Biochemist: The target is the AP2-like integrase N-terminal domain-containing protein from Bacillus: MKKRTKYDDVYIDDNGVIFYQIECQSEGKRIRKKCKVGSDGKPFLSAFEAHKEVTRLKRELNQRRSNDHL

The starting binder is this nanobody, numbered sequentially along the chain: QVQLQESGGGLVQAGGSLRLSCAASERTLSSYSVGWFRQAPGREREFLAQITSINNDEYYAESVKDRTTISRDNAKNTVYLEMNNLNADDTGIYFCAATRSTGPPLESLYKYWGQGTQVTVSS

Here is the predicted structure of the unmutated complex.
Amino acid sequence: MKKRTKYDDVYIDDNGVIFYQIECQSEGKRIRKKCKVGSDGKPFLSAFEAHKEVTRLKRELNQRRSNDHL
Amino acid sequence: QVQLQESGGGLVQAGGSLRLSCAASERTLSSYSVGWFRQAPGREREFLAQITSINNDEYYAESVKDRTTISRDNAKNTVYLEMNNLNADDTGIYFCAATRSTGPPLESLYKYWGQGTQVTVSS
């Protein structure tokens, strides 16, 4: 079972591991990416750290769609 | 080369769970991304989940994301797929596969494939 945090898309599993989930596309199909570590390859120290990373990625995806006019 | 062997298939009742294992010989799986795929009779092979080599990022097909878990045990050189709430549509041959890619799942990049294990879901 996973527990919600106060941050959207950020969860804590039964072992206390903090992770985020985002939707991605691969070969035209919708997939779900679940990330348990930050860019340094280490587990997130807090839900806020995971929140910052997922927020940045979502912002980058939205900015690319706006710039592409598609 | 990487030689992969699936295990844990068989007959499962609807509403039940499965836990499949993908074990490698001769080479460690820790340097590979490992994926699980399945193929039902008369259908195209479909992606289920991937665990990525470097950071262990996990990817799931959207259709199964809520009931599927992929995991890696480097001490046993094994990758697992757990799937809950099985139904008849989950019947098929389940394959594990490996790739050197560190990115999102692309079936064409998977070079090493197991022979597959049959999972049959009865009602």

The complexes are computer models, so every binding outcome is a prediction rather than a measurement.

What does Ile54Asn do in the binder's CDR2?

Structural biologist: It is expected to leave affinity about the same. The starting binder has no reliable placement on the target, and the polar asparagine finds no consistent partner. The starting design remains the parent sequence.

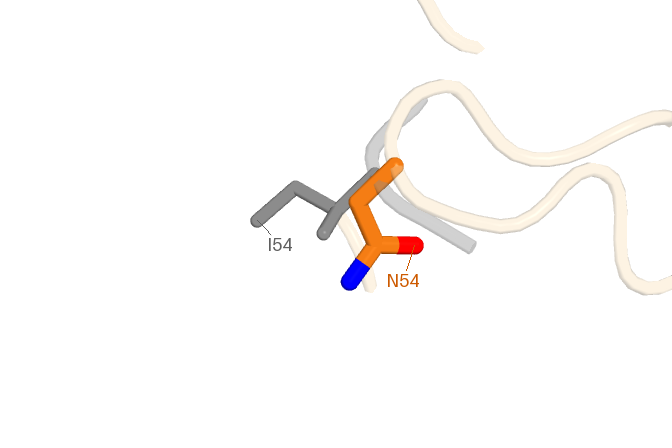
Ile54Asn is shown with the old side chain gray and the new one orange; target residues, blue in these close-ups, are too distant to appear. In every panel, a dashed line is a polar contact in that particular model; the description keeps to bonds found in a majority of the models.

Biochemist: What about Pro105Gln, in CDR3?

Structural biologist: That is expected to reduce affinity, so proline stays. Neither version settles into a dependable pose, which leaves no contacts to explain the loss.

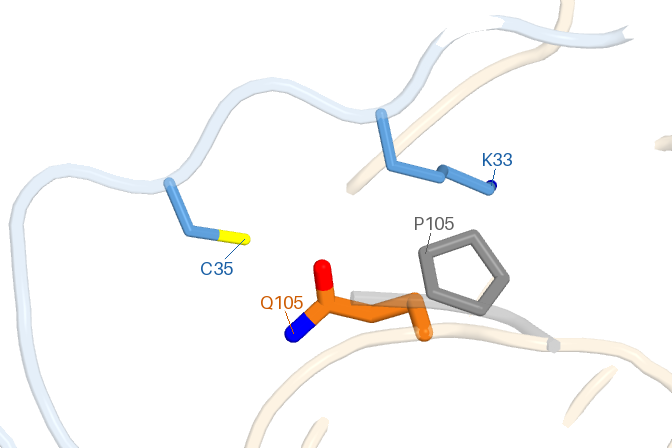
Pro105Gln is shown near target Lys33 and Cys35, with the old binder laid onto the new pose.

Biochemist: And Glu58Arg, in CDR2?

Structural biologist: Expected affinity falls, and glutamate is kept. Reversing the charge may be unhelpful against a target so rich in lysine and arginine, but both poses are too uncertain to say.

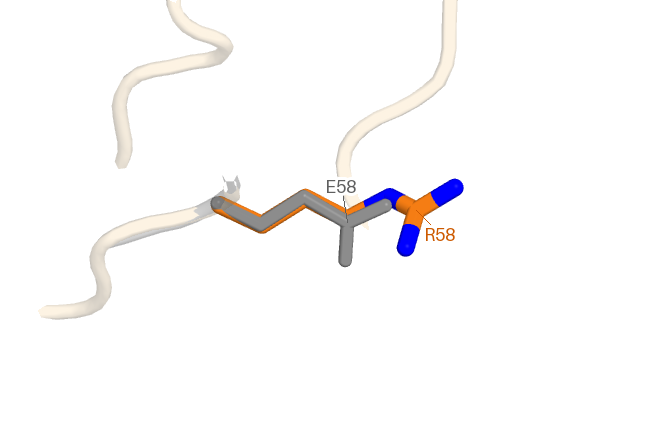
Glu58Arg is shown with the old binder laid onto the new pose and no target residue close enough to draw.

Biochemist: How does Tyr59Pro fare next door?

Structural biologist: It is also expected to reduce affinity and is set aside. Proline removes an aromatic ring and a backbone hydrogen bond donor, though without a credible pose I can't blame either.

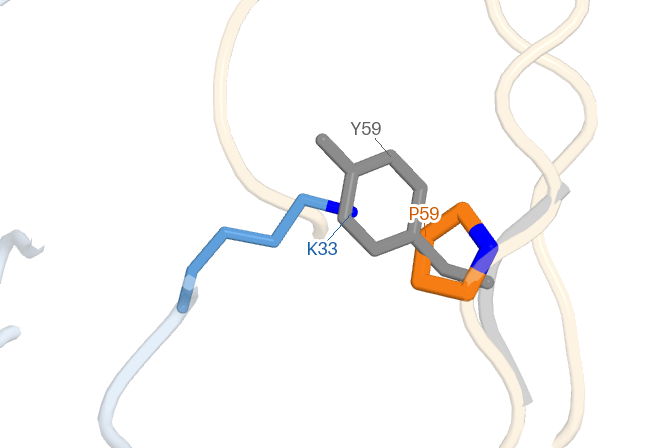
Tyr59Pro is shown near target Lys33, with the old binder laid onto the new pose.

Biochemist: What happens with Glu107Gln in CDR3?

Structural biologist: This substitution is expected to enhance affinity, and the variant becomes the parent sequence. The binder now takes a defined position, with a backbone hydrogen bond linking Gln107 to target Glu27. A neutral amide probably sits more comfortably beside that acidic loop residue than another negative charge does.

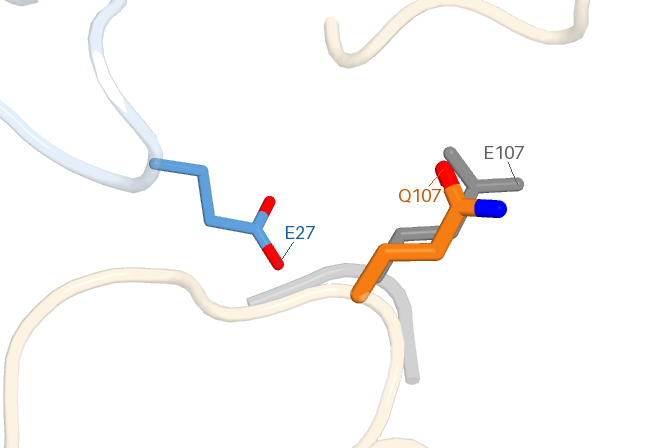
Glu107Gln is shown with target Glu27.

Biochemist: On that background, what does Pro105Thr do?

Structural biologist: A large reduction in affinity is expected, so it is dropped. In the parent sequence, Pro105 has a backbone hydrogen bond to target Ser26 and rests against target Ile31. With threonine the pose becomes unreliable, suggesting that the ring provides a nonpolar contact, a constraint on the loop, or both.

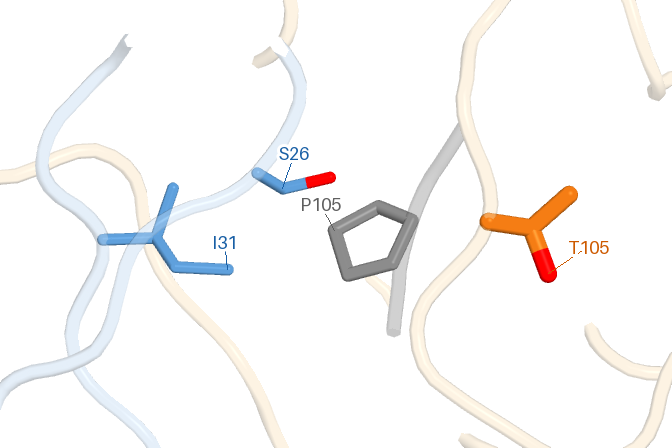
Pro105Thr is shown with target Ser26 and Ile31, the variant laid onto the earlier design's pose.

Biochemist: And Leu106Ile, one residue along?

Structural biologist: Affinity is expected to rise, and isoleucine joins the parent sequence. Both side chains lie against target Glu27, but the binder's Pro105 now also packs against target Ser26. Isoleucine branches closer to the backbone, which may seat the loop more snugly.

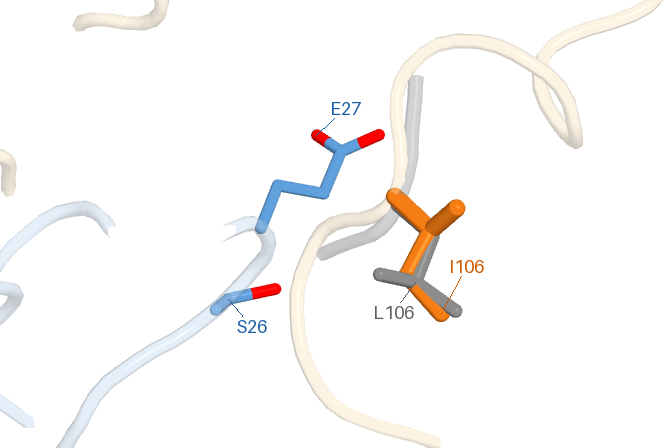
Leu106Ile is shown with target Ser26 and Glu27.

Biochemist: What does Glu58Gln do in CDR2?

Structural biologist: It is expected to reduce affinity sharply, so Glu58 stays. The glutamate pairs its backbone with that of target Lys34, packs against that residue and forms a salt bridge with target Lys36. Glutamine has a similar shape but no charge, and the pose is no longer dependable. As with arginine here, losing the negative charge is the likely cost.

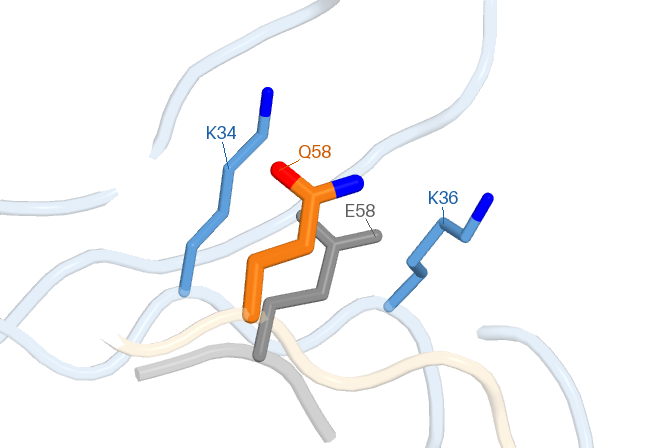
Glu58Gln is shown with target Lys34 and Lys36.

Biochemist: How about its neighbor, with Asp57Glu?

Structural biologist: That one is expected to enhance affinity and is carried forward. Either acid packs against target Lys33 and Cys35 and forms a salt bridge with Lys33, so the differences lie elsewhere. In the binder's framework, Lys65 gains a salt bridge to target Glu23 and a backbone hydrogen bond to target Arg32, while Asp66 gains a salt bridge to Arg32.

In exchange, binder Glu58 loses its bridge to target Lys36, and binder Glu62 loses its backbone pairing with target Arg30 and its bridge to Arg32. The extra methylene may let the binder shift while still holding Lys33.

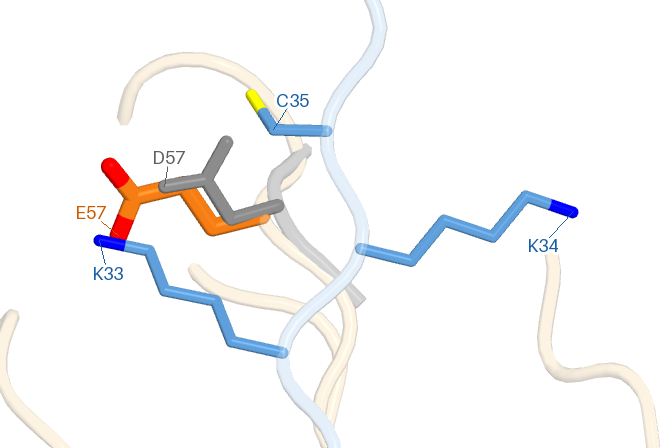
Asp57Glu is shown with target Lys33, Lys34 and Cys35.

Biochemist: What is the effect of Leu109Ser in CDR3?

Structural biologist: Essentially no change in affinity is expected, and the parent sequence keeps leucine. Neither residue touches the target consistently, which probably explains why size and polarity matter little in this swap.

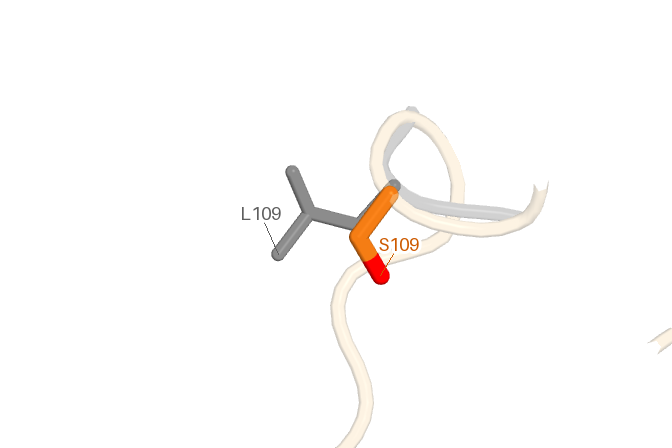
Leu109Ser is shown with no target residue close enough to draw.

Biochemist: What about Glu57Trp?

Structural biologist: Expected affinity drops steeply, and the variant is discarded. Tryptophan still lies against target Lys33 and Cys35, and it adds contact with Ser39 and a hydrogen bond to the backbone of Val37. Binder Glu62 also regains its backbone pairing with target Arg30.

However, the Lys33 salt bridge disappears, along with binder Glu58's packing against target Lys34 and binder Lys65's hydrogen bond to target Arg32. The bulky ring seems to reach new partners at the expense of more useful ones.

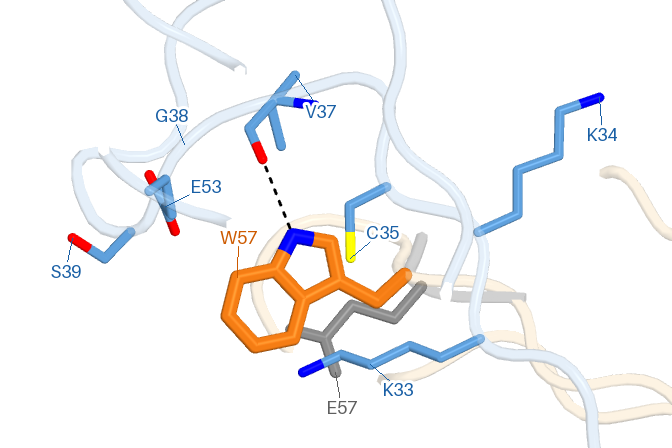
Glu57Trp is shown with nearby target residues including Lys33, Cys35, Val37 and Ser39.

Biochemist: Back in CDR3, how does Pro105Lys do?

Structural biologist: It is expected to reduce affinity greatly, so proline remains. A well-defined fit against target Ser26 and Ile31 gives way to an uncertain pose. A long, flexible, charged chain is presumably a poor stand-in for the compact ring.

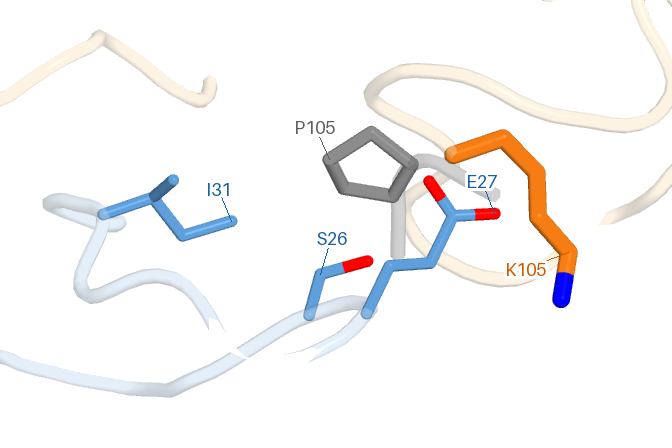
Pro105Lys is shown with target Ser26, Glu27 and Ile31.

Biochemist: And a nonpolar residue there, with Pro105Ile?

Structural biologist: Again a large reduction in affinity is expected, and it is not kept. Isoleucine only grazes target Ser26 and Glu27, giving up proline's hydrogen bond and its contact with Ile31. Binder Pro104 and Ile106 pick up backbone hydrogen bonds to Ser26 and Glu27, respectively, and binder Glu62 forms a bridge to target Arg32.

Meanwhile, in CDR2, Asn55, Glu57 and Glu58 lose their packing against target Val37, Cys35 and Lys34, respectively. Being nonpolar is apparently not enough, and proline's geometry may help both loops engage at once.

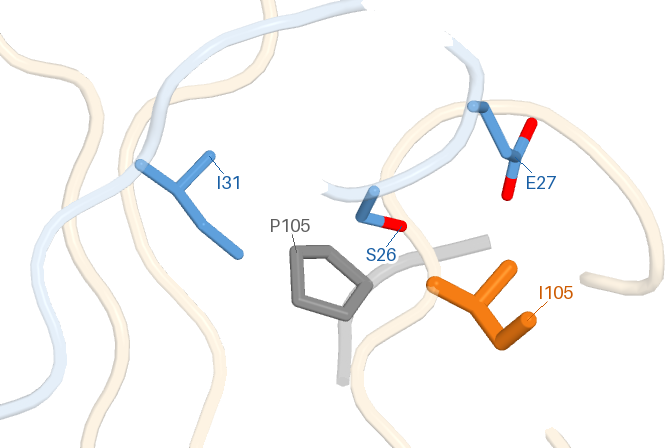
Pro105Ile is shown with target Ser26, Glu27 and Ile31.

Biochemist: What does Glu57Gln do?

Structural biologist: Affinity is expected to decline, so glutamate stays. Glutamine preserves the packing against target Lys33 and Cys35 but cannot form the salt bridge, and binder Lys65 loses its hydrogen bond to target Arg32. With side-chain length unchanged, this points to the value of the charge.

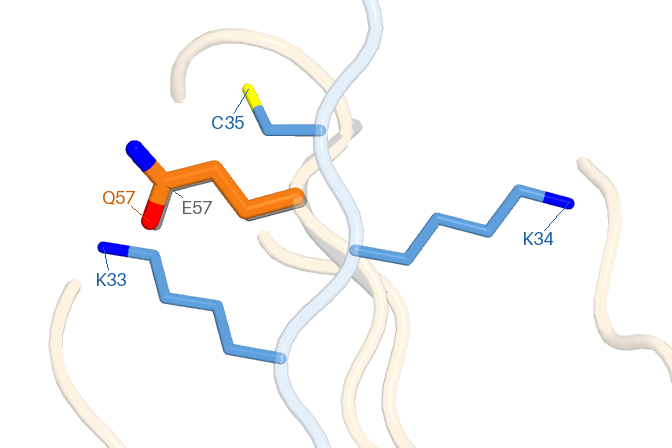
Glu57Gln is shown with target Lys33, Lys34 and Cys35.

Biochemist: How does Pro105Ala compare with the parent sequence?

Structural biologist: Its expected affinity is far lower, and it is set aside. The model can no longer place the binder reliably. Alanine is small and nonpolar, but probably matches neither proline's surface against target Ser26 and Ile31 nor its hold on the backbone.

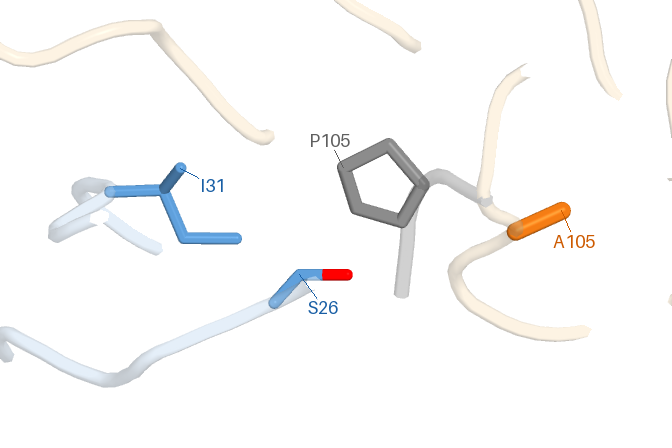
Pro105Ala is shown with target Ser26 and Ile31, the variant laid onto the earlier design's pose.

Biochemist: And Pro105Asp?

Structural biologist: That too is expected to reduce affinity severely, leaving the parent sequence unchanged. The defined pose against target Ser26 and Ile31 is lost. Since charged, polar and nonpolar replacements all suffer, the missing ring is a likelier cause than the added charge.

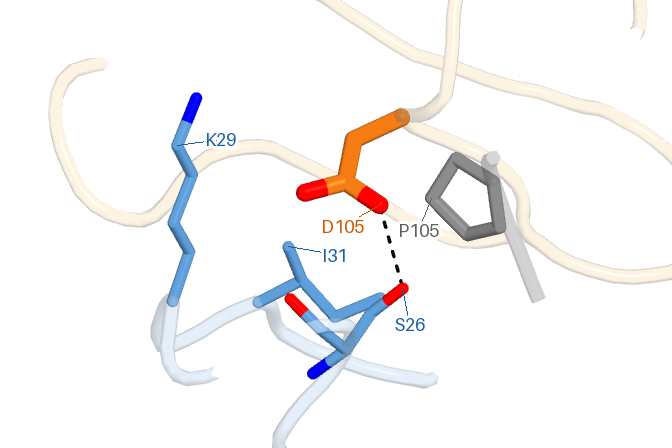
Pro105Asp is shown with target Ser26, Lys29 and Ile31.

Biochemist: What happens with Glu57Asn?

Structural biologist: It is expected to reduce affinity and is not adopted. The shorter, neutral side chain still touches target Cys35 but loses both the packing and the salt bridge with Lys33. Binder Glu58 recovers its bridge to target Lys36, which apparently does not compensate.

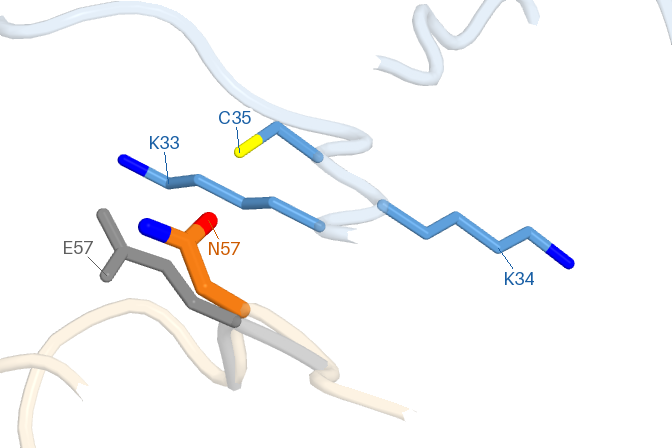
Glu57Asn is shown with target Lys33, Lys34 and Cys35.

Biochemist: What about Ile106Leu, restoring the original residue?

Structural biologist: The reversal is expected to reduce affinity, so isoleucine stays. Leucine still lies against target Glu27, but binder Pro105 stops packing against target Ser26, and binder Lys65 loses its hydrogen bond to target Arg32. This supports the idea that isoleucine helps by positioning its neighbor.

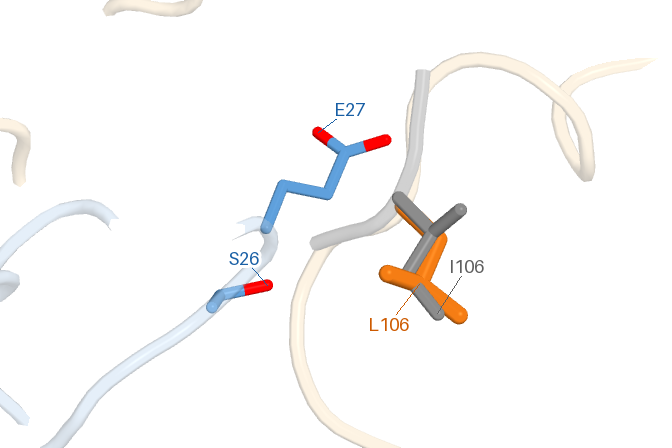
Ile106Leu is shown with target Ser26 and Glu27.

Biochemist: And Tyr59Lys, in CDR2?

Structural biologist: A steep loss of affinity is expected, and tyrosine is retained. Its ring lies across target Cys24, Ile31 and Lys33, whereas lysine yields no trustworthy pose. Like proline earlier, lysine lacks that broad aromatic surface, and its charge may also be unwelcome beside Lys33.

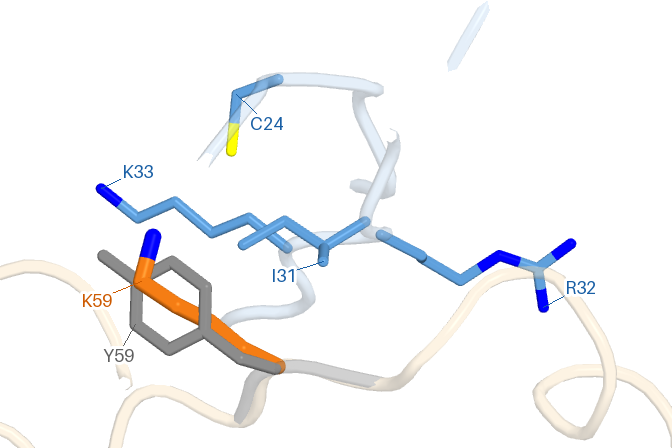
Tyr59Lys is shown with target Cys24, Ile31, Arg32 and Lys33, the variant laid onto the earlier design's pose.

Biochemist: Which design comes out best overall?

Structural biologist: The one combining Asp57Glu, Leu106Ile and Glu107Gln. It is expected to enhance affinity greatly over the start, though its modeled interface is only moderately certain. Its sequence is: QVQLQESGGGLVQAGGSLRLSCAASERTLSSYSVGWFRQAPGREREFLAQITSINNEEYYAESVKDRTTISRDNAKNTVYLEMNNLNADDTGIYFCAATRSTGPPIQSLYKYWGQGTQVTVSS

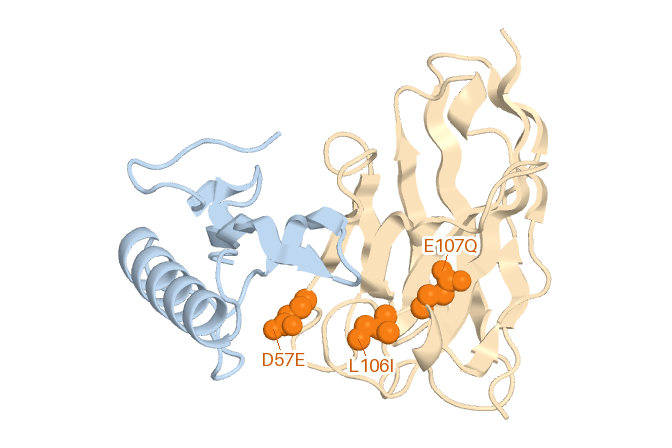
The whole final complex is shown with the target pale blue, the binder pale orange and the side chains that differ from the start as orange spheres.

Biochemist: So what does this target want from a binder?

Structural biologist: The predictions favor a binder that lies along the basic strand from target Arg30 to Cys35 while also holding the Ser26 and Glu27 region. In CDR2, that means glutamate at 57 to pair with target Lys33, glutamate at 58 beside Lys34, and tyrosine at 59 to cover Cys24, Ile31 and Lys33.

The binder's framework contributes as well. Tyr60 pairs its backbone with that of target Arg32, while Lys65 and Asp66 form salt bridges to target Glu23 and Arg32, respectively, although no variant tests these positions.

In CDR3, the predictions favor proline at 105 against target Ser26 and Ile31, isoleucine over leucine at 106, and neutral glutamine at 107 beside target Glu27. They argue against replacing that proline or Tyr59, removing the negative charge at 57 or 58, putting a bulky ring at 57, or placing an acid at 107.